Changing a minibinder against a deazaflavin-dependent oxidoreductase

The target is a nitroreductase family deazaflavin-dependent oxidoreductase from Gammaproteobacteria, possibly a single domain of it. All structures and outcomes here come from computation, with nothing measured in the lab.

Target sequence: MRLPESFIRLMNPIIYLVLATPLRFFFVRTLLALRVLGRATGRSITTPLRFEKSGDAVRCFTSVDTFWWRNVKAAKEVQLLIRGQWYRASAQVTSDDPDVLRPALEHMLRIYPQDAAYQNIRMIAGKPHPDDLQAAARRAVLVDFTLLSA

Starting design: SEEKLTAEQAFEALLFLLFKAVASGKISTEEAAEILKDIVEVFGKEKGDRELVVKAVNAKVFGGDPEPIKKLLKKAKPSSKLRKILKLLINV

Predicted starting complex, target first:
């Protein structure tokens, strides 16, 4: 099923083109869709994020360069689409804390090595290059979501 | 410990690098839509081209050096859709 053209233009159209194909089922297990209101535009921002879920705790990474994490930090609630179900969630944002961020990022890259290049991290002998990991950790933003009851 | 992504992981890596290029302003959303179409076609129906792209993505992820990808571009003399994909990997 293809998404309508107007829908694509109003939201991150690359995300919606992927979601309109059968490949979306491959991604459903390990990616969520975050929906948050854009502070500058008043419009919803939707972005895919790699996640690790443990009960009601959902952990994601981004970098200081992305715009949406500031909207998440400012919001009382956001919406997460996880494996076909929408959740309300609150968020705790950690930035500028490499001692926390580095080991957390290293852990995520052990699970999802395909994400390393996005973060400018070389994977040498199956492990993140230490200098690249340190540089990425200095710019990383960790977002810990808590899923809320209805 | 093996330095090899599956085809599915390589597709994911490539897709997120495309998102990164759009988000950073290196390409327009229109250019990205064209490249995404090419990526989907290569992974869906072009077995030989898929293998070349997977090799290029592995070189990007595990090497970080664009030279192996540049060599693939020169040796393979890829079609315009393959050229766009390989250039994305080099420039991101």
């Amino acid at each position: 099923m293809r998404l309508p053209e107007s829908f694509i233009r109003l939201m991150n159209p690359i995300i919606y083109l992927v979601l309109a194909t059968p490949l979306r089922f491959f991604f459903v297990r390990t990616l969520l869709a975050l929906r948050v209101l854009g502070r500058a535009t008043g419009r919803s921002i939707t972005t895919p994020l790699r996640f690790e879920k443990s009960g009601d705790a959902v952990r994601c990474f981004t970098s200081v360069d992305t715009f949406w994490w500031r909207n998440v930090k400012a919001a009382k609630e956001v919406q997460l689409l996880i494996r076909g179900q929408w959740y309300r969630a609150s968020a705790q944002v950690t930035s500028d804390d490499p001692d926390v961020l580095r080991p957390a990022l290293e852990h995520m890259l052990r699970i999802y090595p395909q994400d390393a290049a996005y973060q400018n991290i070389r994977m040498i002998a199956g492990k993140p290059h230490p200098d690249d990991l340190q540089a990425a950790a200095r710019r990383a933003v960790l977002v810990d979501f808590t899923l809320l009851s209805a | 410990s093996e330095e090899k992504l599956t085809a599915e992981q390589a597709f994911e890596a490539l897709l997120f690098l495309l998102f990164k290029a759009v988000a950073s302003g290196k390409i327009s959303t229109e250019e990205a839509a064209e490249i995404l179409k090419d990526i989907v076609e290569v992974f869906g129906k072009e077995k030989g081209d898929r293998e070349l792209v997977v090799k290029a993505v592995n070189a990007k992820v595990f090497g970080g050096d664009p030279e192996p990808i540049k060599k693939l571009l020169k040796k393979a003399k890829p079609s315009s859709k393959l050229r766009k994909i390989l250039k994305l990997l080099i420039n991101v």

The 92-residue binder sits mainly on its first helix. Its Phe11, Leu15 and Phe19 meet a hydrophobic target surface that includes Ile14, Leu23 and Phe27, while its Phe16, Leu17 and Lys20 lie against target Ala117 and Tyr118. Binder Glu12 forms a salt bridge with target Arg50 and a hydrogen bond with target Gln114. The second and third helices add smaller patches. Each design is compared with the working design, the best one so far.

1. Leu15Ile is predicted to bind better. Leucine rests against target Phe27, whereas isoleucine only grazes it, so the contacts don't explain the gain. The change enters the working design.

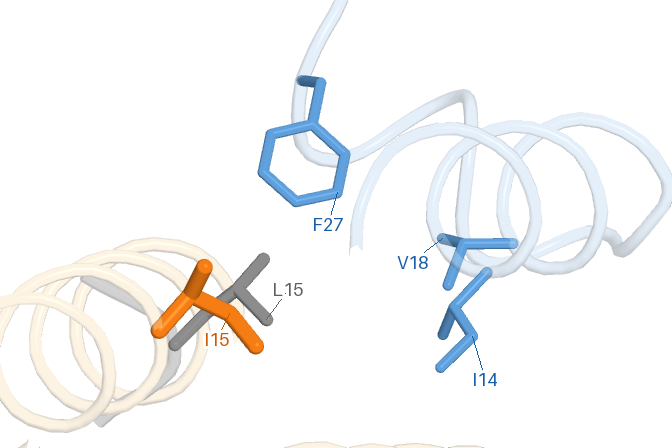
Leu15Ile near target Ile14, Val18 and Phe27, with the old side chain gray, the new one orange and target residues blue. Throughout, dashed lines are the polar contacts of just the one model drawn; the text goes by what most predictions agree on, which may be fewer bonds.

2. Phe11Leu leaves predicted binding about the same. In the first helix, leucine keeps the ring's contacts with target Leu23 and Phe26 but loses Phe27. A smaller hydrophobic side chain apparently suffices on this greasy patch. Phe11 stays.

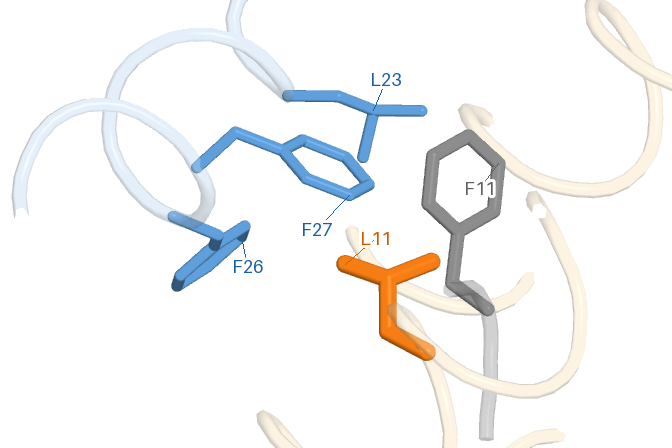
Phe11Leu with target Leu23, Phe26 and Phe27.

3. Ala23Ser+Ala33Thr makes no real difference to predicted binding. Position 23, in the first helix, gives up its contact with target Met1. In the second helix, threonine meets target Leu17, where alanine only brushed target Leu10 and Ile14. Neither change is kept.

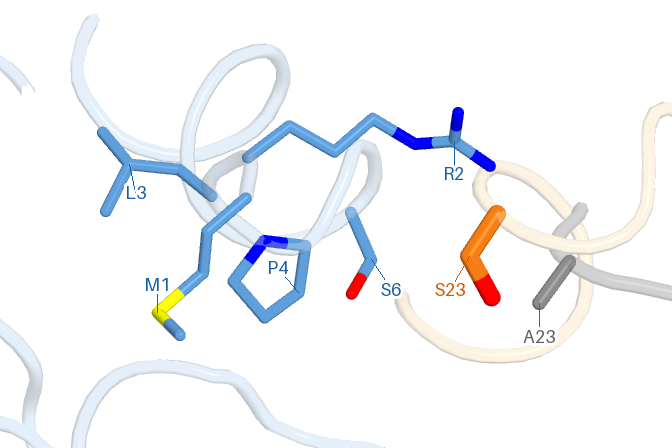
Ala23Ser with target Met1, Arg2, Leu3, Pro4 and Ser6.

4. Leu17Tyr is predicted to weaken binding. Both side chains touch target Ala117, but binder Lys20 now loses target Tyr118, and binder Glu12 comes near the like-charged target Asp115. The larger ring may unsettle how the first helix sits, and Leu17 remains.

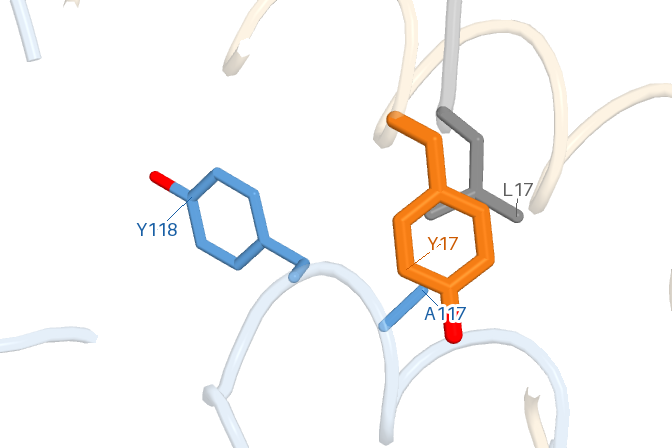
Leu17Tyr beside target Ala117 and Tyr118.

5. With Gln9Leu+Glu12Trp, the binder is predicted to bind far worse. Both original residues hydrogen-bond to target Gln114, and Glu12 also pairs with target Arg50. Their hydrophobic replacements cannot supply that chemistry, which may be why no reliable binding arrangement emerges. The pair is dropped, with neither change singled out.

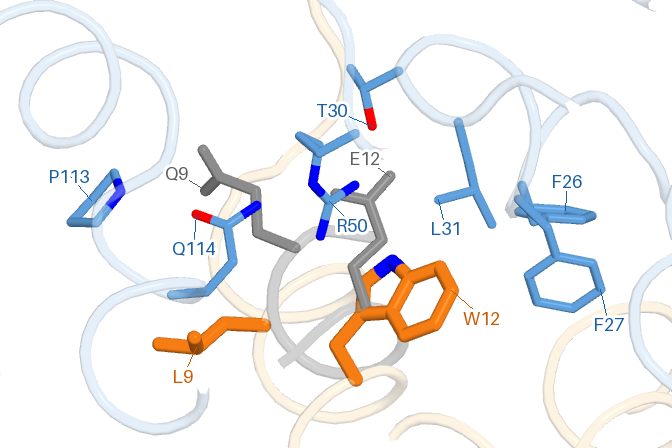
Gln9Leu+Glu12Trp among target Phe26, Phe27, Thr30, Leu31, Arg50, Pro113 and Gln114.

6. Ala23Ser+Thr29Ser is predicted to bind about as well as the working design. Position 23 trades target Met1 for Phe7, and position 29, in the second helix, trades target Phe7 for Leu10. These small residues seem to swap partners at little cost. Neither is carried forward.

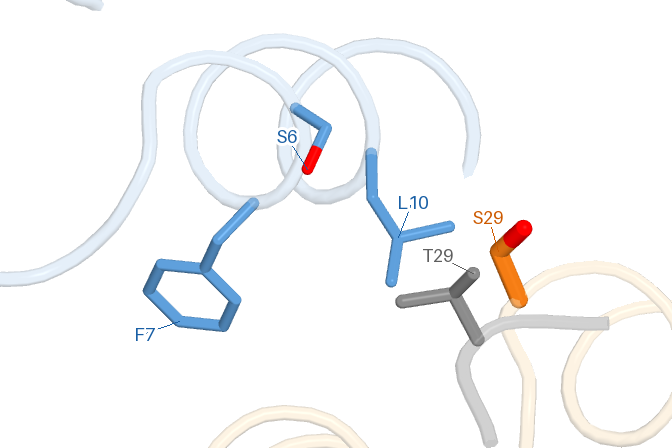
Thr29Ser with target Ser6, Phe7 and Leu10.

7. Glu8Asp+Leu17Tyr is predicted to weaken binding sharply. Binder Glu8 and Leu17 lie against target Phe26 and Ala117 respectively, but the changed binder cannot be placed with confidence. Tyrosine alone costs less, so shortening Glu8 probably adds to the damage, at least in this combination. Both are discarded.

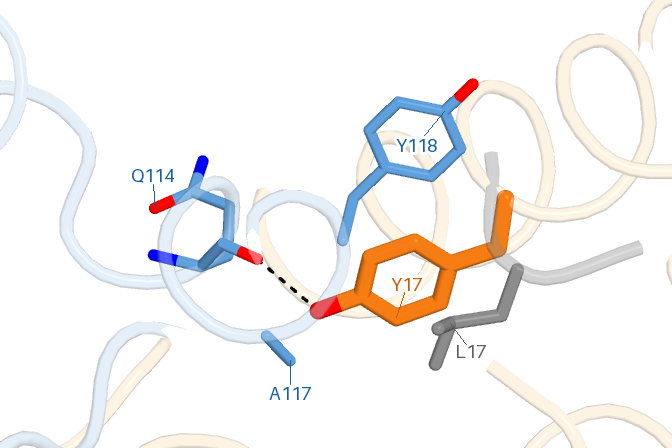
Leu17Tyr near target Gln114, Ala117 and Tyr118.

8. Phe16Gly has little effect on predicted binding. The ring, midway along the first helix, touches target Leu31 and Tyr118, while glycine keeps only a faint contact with Tyr118. That suggests phenylalanine gives little net benefit here despite its size. The working design is unchanged.

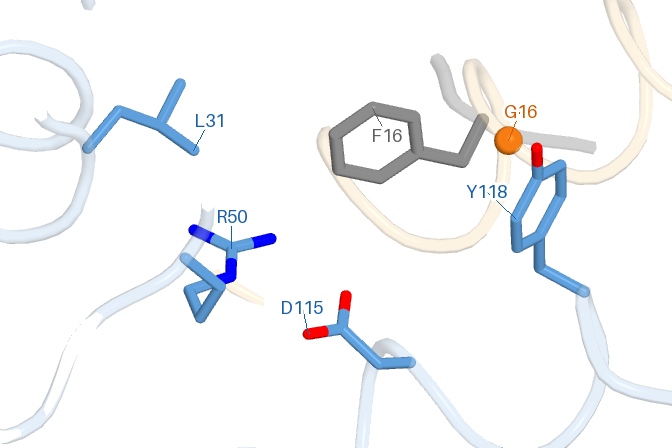
Phe16Gly with target Leu31, Arg50, Asp115 and Tyr118.

9. Glu3Asp+Phe16Leu is predicted to strengthen binding. In the binder's opening loop, Asp3 keeps glutamate's contact with target Gly126 and adds a hydrogen bond to its backbone. Leu16 retains target Tyr118 and exchanges target Leu31 for Asp115. The new bond or a better fit for leucine could be responsible, but neither change is isolated. Both join the working design.

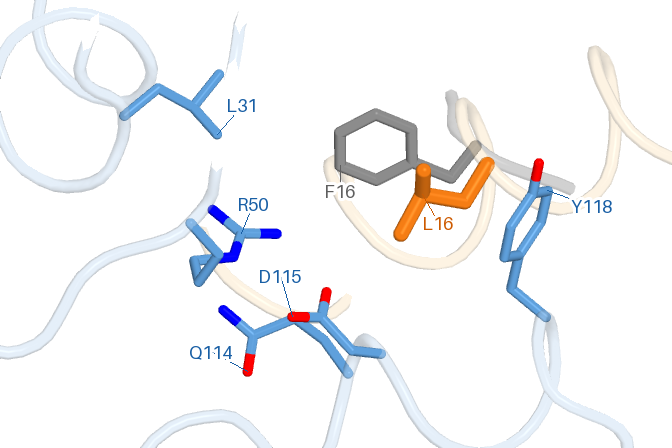
Phe16Leu with target Leu31, Arg50, Gln114, Asp115 and Tyr118.

10. Ala33Glu leaves predicted binding essentially level. Alanine skims target Ile14, and glutamate skims target Pro13 instead. This second-helix position seems peripheral enough to tolerate a charge, but the change is not adopted.

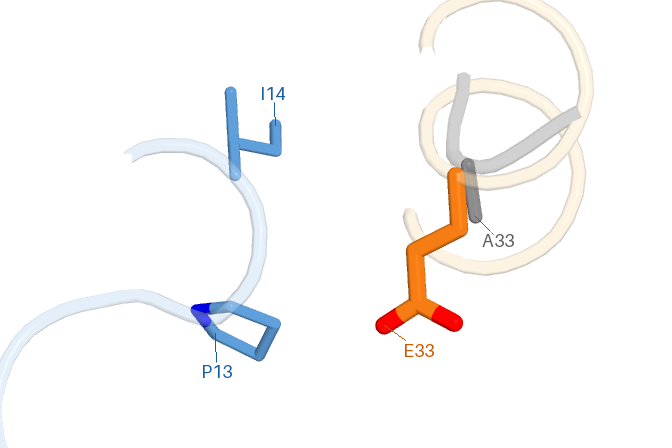
Ala33Glu near target Pro13 and Ile14.

11. For Leu5Thr+Phe19Met, the prediction is much weaker binding. Leu5, in the opening loop, lies against target Pro113 and Gln114, whereas threonine finds no lasting partner. Position 19 leaves target Phe7 and Met11 for Asn12, Ile14, Ile15 and Tyr118. The binder also moves, and its Gln9 and Ala13 lose their hydrogen bond and contact, respectively, with target Gln114. A loosened hold around that glutamine may explain the loss. Neither change is kept.

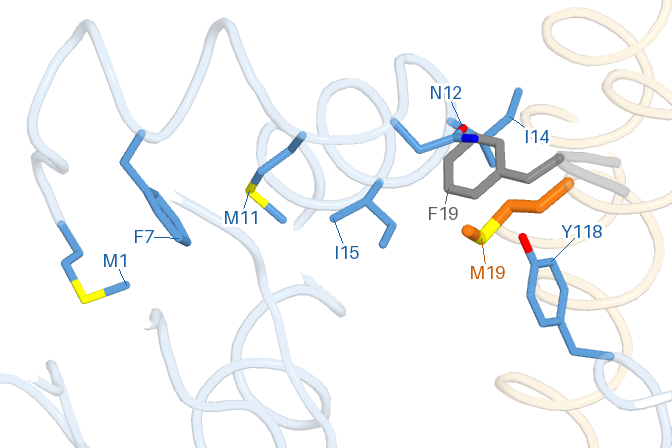
Phe19Met among target Met1, Phe7, Met11, Asn12, Ile14, Ile15 and Tyr118.

12. Val40Ile is predicted to bind much as before. From the second helix, valine lightly touches target Leu17, Val18 and Thr21, and isoleucine lightly touches target Val18 and Leu23. The extra carbon yields no firm contact, so Val40 stays.

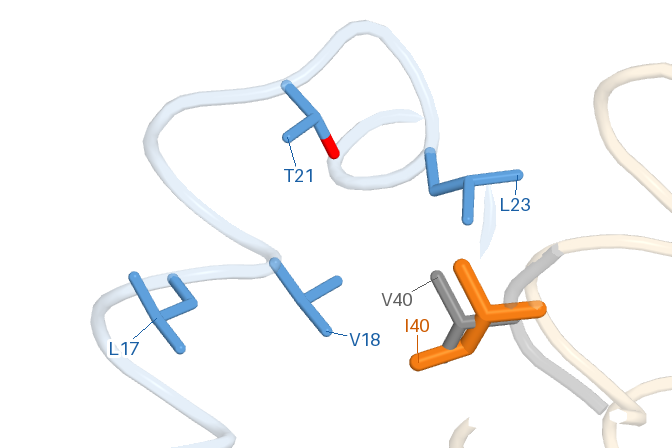
Val40Ile with target Leu17, Val18, Thr21 and Leu23.

13. Phe19Met+Thr29Pro produces no appreciable change in predicted binding. Met19 meets target Leu3 in place of Phe7 and Met11, while Pro29 keeps threonine's contact with target Phe7 and adds Pro4. Methionine's acceptability here points toward Leu5Thr as the problem in design 11, although proline could be compensating. The pair is set aside.

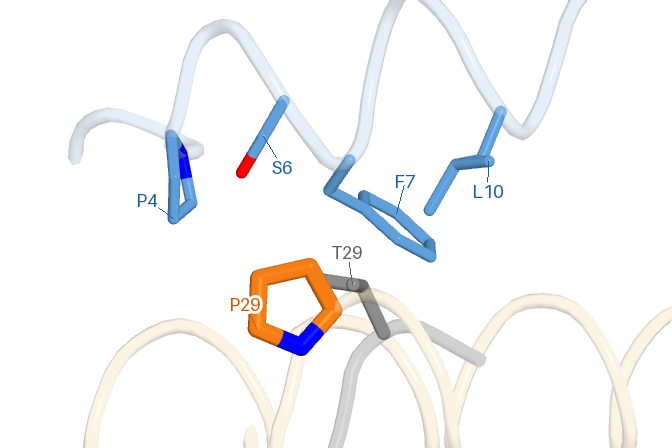
Thr29Pro with target Pro4, Ser6, Phe7 and Leu10.

14. Glu8Met+Phe11Ile is predicted to bind about equally well. Met8 still touches target Phe26 but lacks glutamate's salt bridge to target Arg29. Ile11 also keeps target Phe26, while losing Leu23 and Phe27. Neither that salt bridge nor the aromatic ring looks essential. The working design retains its original residues.

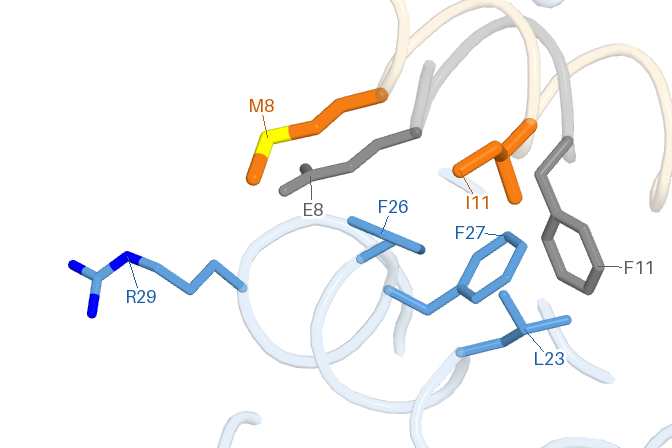
Glu8Met+Phe11Ile with target Leu23, Phe26, Phe27 and Arg29.

15. Glu12Arg is predicted to weaken binding severely. Glutamate hydrogen-bonds to target Thr30 and Gln114 and forms the salt bridge with target Arg50. With arginine, no dependable complex is found, plausibly because a bulky positive side chain now faces another positive charge. Glu12 stays, and this single change supports its loss as a cause in design 5.

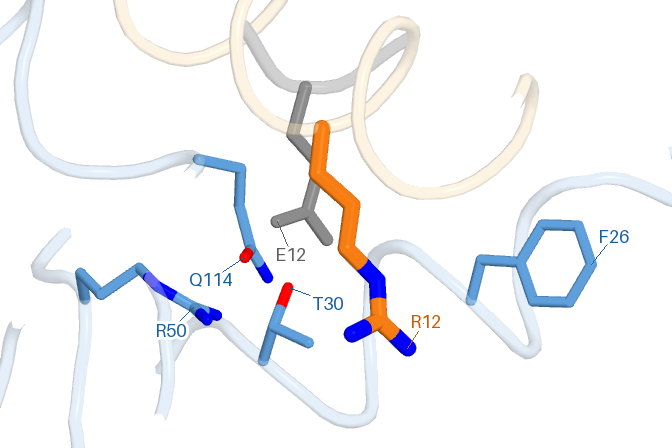
Glu12Arg with target Phe26, Thr30, Arg50 and Gln114.

16. Glu46Asn is predicted to bind far better. Neither residue at this loop position has a persistent target contact, so direct interactions cannot explain the result. The binder does settle differently. Its Leu16 leaves target Asp115 for the hydrophobic Leu31 and Pro48, and its Glu12 lies against target Arg50. Meanwhile, binder Leu5 loses target Pro113, and binder Gln9 loses its hydrogen bond to target Gln114. The benefit may come from this repositioning, and Asn46 is carried forward.

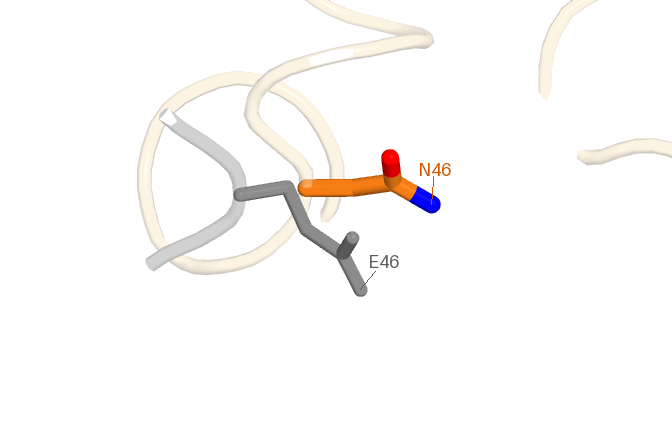
Glu46Asn, with no target residue close enough to be drawn.

17. Thr29Gln+Phe62Tyr is predicted to bind worse. Gln29 touches target Leu10 in place of threonine's Phe7 and Met11, while position 62, in the third helix, stays against target Met123. Binder Glu12 also loses its close packing with target Arg50. Added polarity beside hydrophobic target residues may be unhelpful, but the two effects cannot be separated. Both changes are dropped.

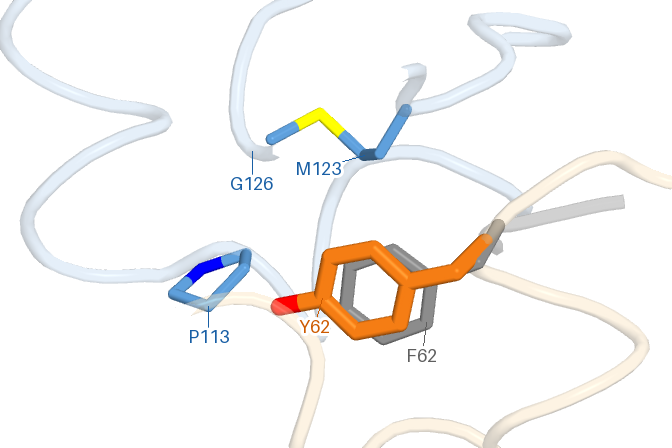
Phe62Tyr with target Pro113, Met123 and Gly126.

The best overall is design 16, which carries Glu3Asp+Leu15Ile+Phe16Leu+Glu46Asn and is predicted to bind far better than the start, with a confidently modelled interface.

Final design: SEDKLTAEQAFEALILLLFKAVASGKISTEEAAEILKDIVEVFGKNKGDRELVVKAVNAKVFGGDPEPIKKLLKKAKPSSKLRKILKLLINV

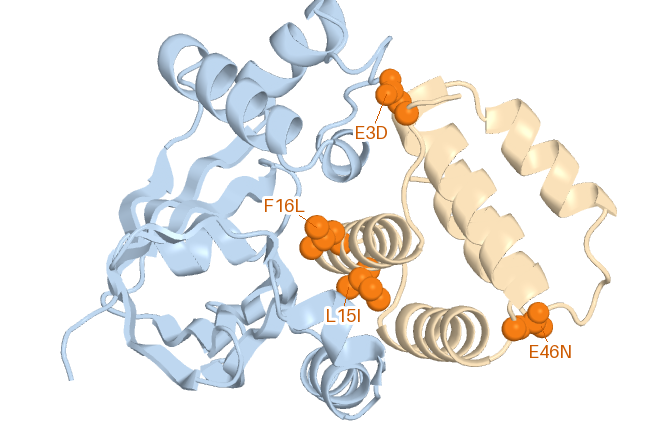
The whole final complex, with the target pale blue, the binder pale orange and side chains that differ from the start as orange spheres.

For this target, the predictions favor a helix that combines an acidic anchor with hydrophobic neighbors. The clearest requirement is binder Glu12, paired with target Arg50 and hydrogen-bonded to target Gln114. Binder Leu5, Gln9 and Ala13 also surround that glutamine. Leucine suits position 16, against target Leu31, Pro48, Leu49 and Tyr118, and position 17, against target Ala117 and Tyr118. Position 11 accepts aromatic or aliphatic side chains beside target Phe26.

The final model also uses target backbone: binder Asp3, Lys20, Ala23 and Val61 hydrogen-bond to target Gly126, Tyr118, Phe67 and Met123 respectively. The predictions favor Ile15 and Asn46 too, though direct contacts explain neither.

They argue against a positive charge at binder position 12 and tyrosine at 17, especially alongside Asp8. Gln9Leu+Glu12Trp, Leu5Thr+Phe19Met and Thr29Gln+Phe62Tyr are disfavored as pairs, while the substitutions tried at 23, 33 and 40 offer little predicted gain.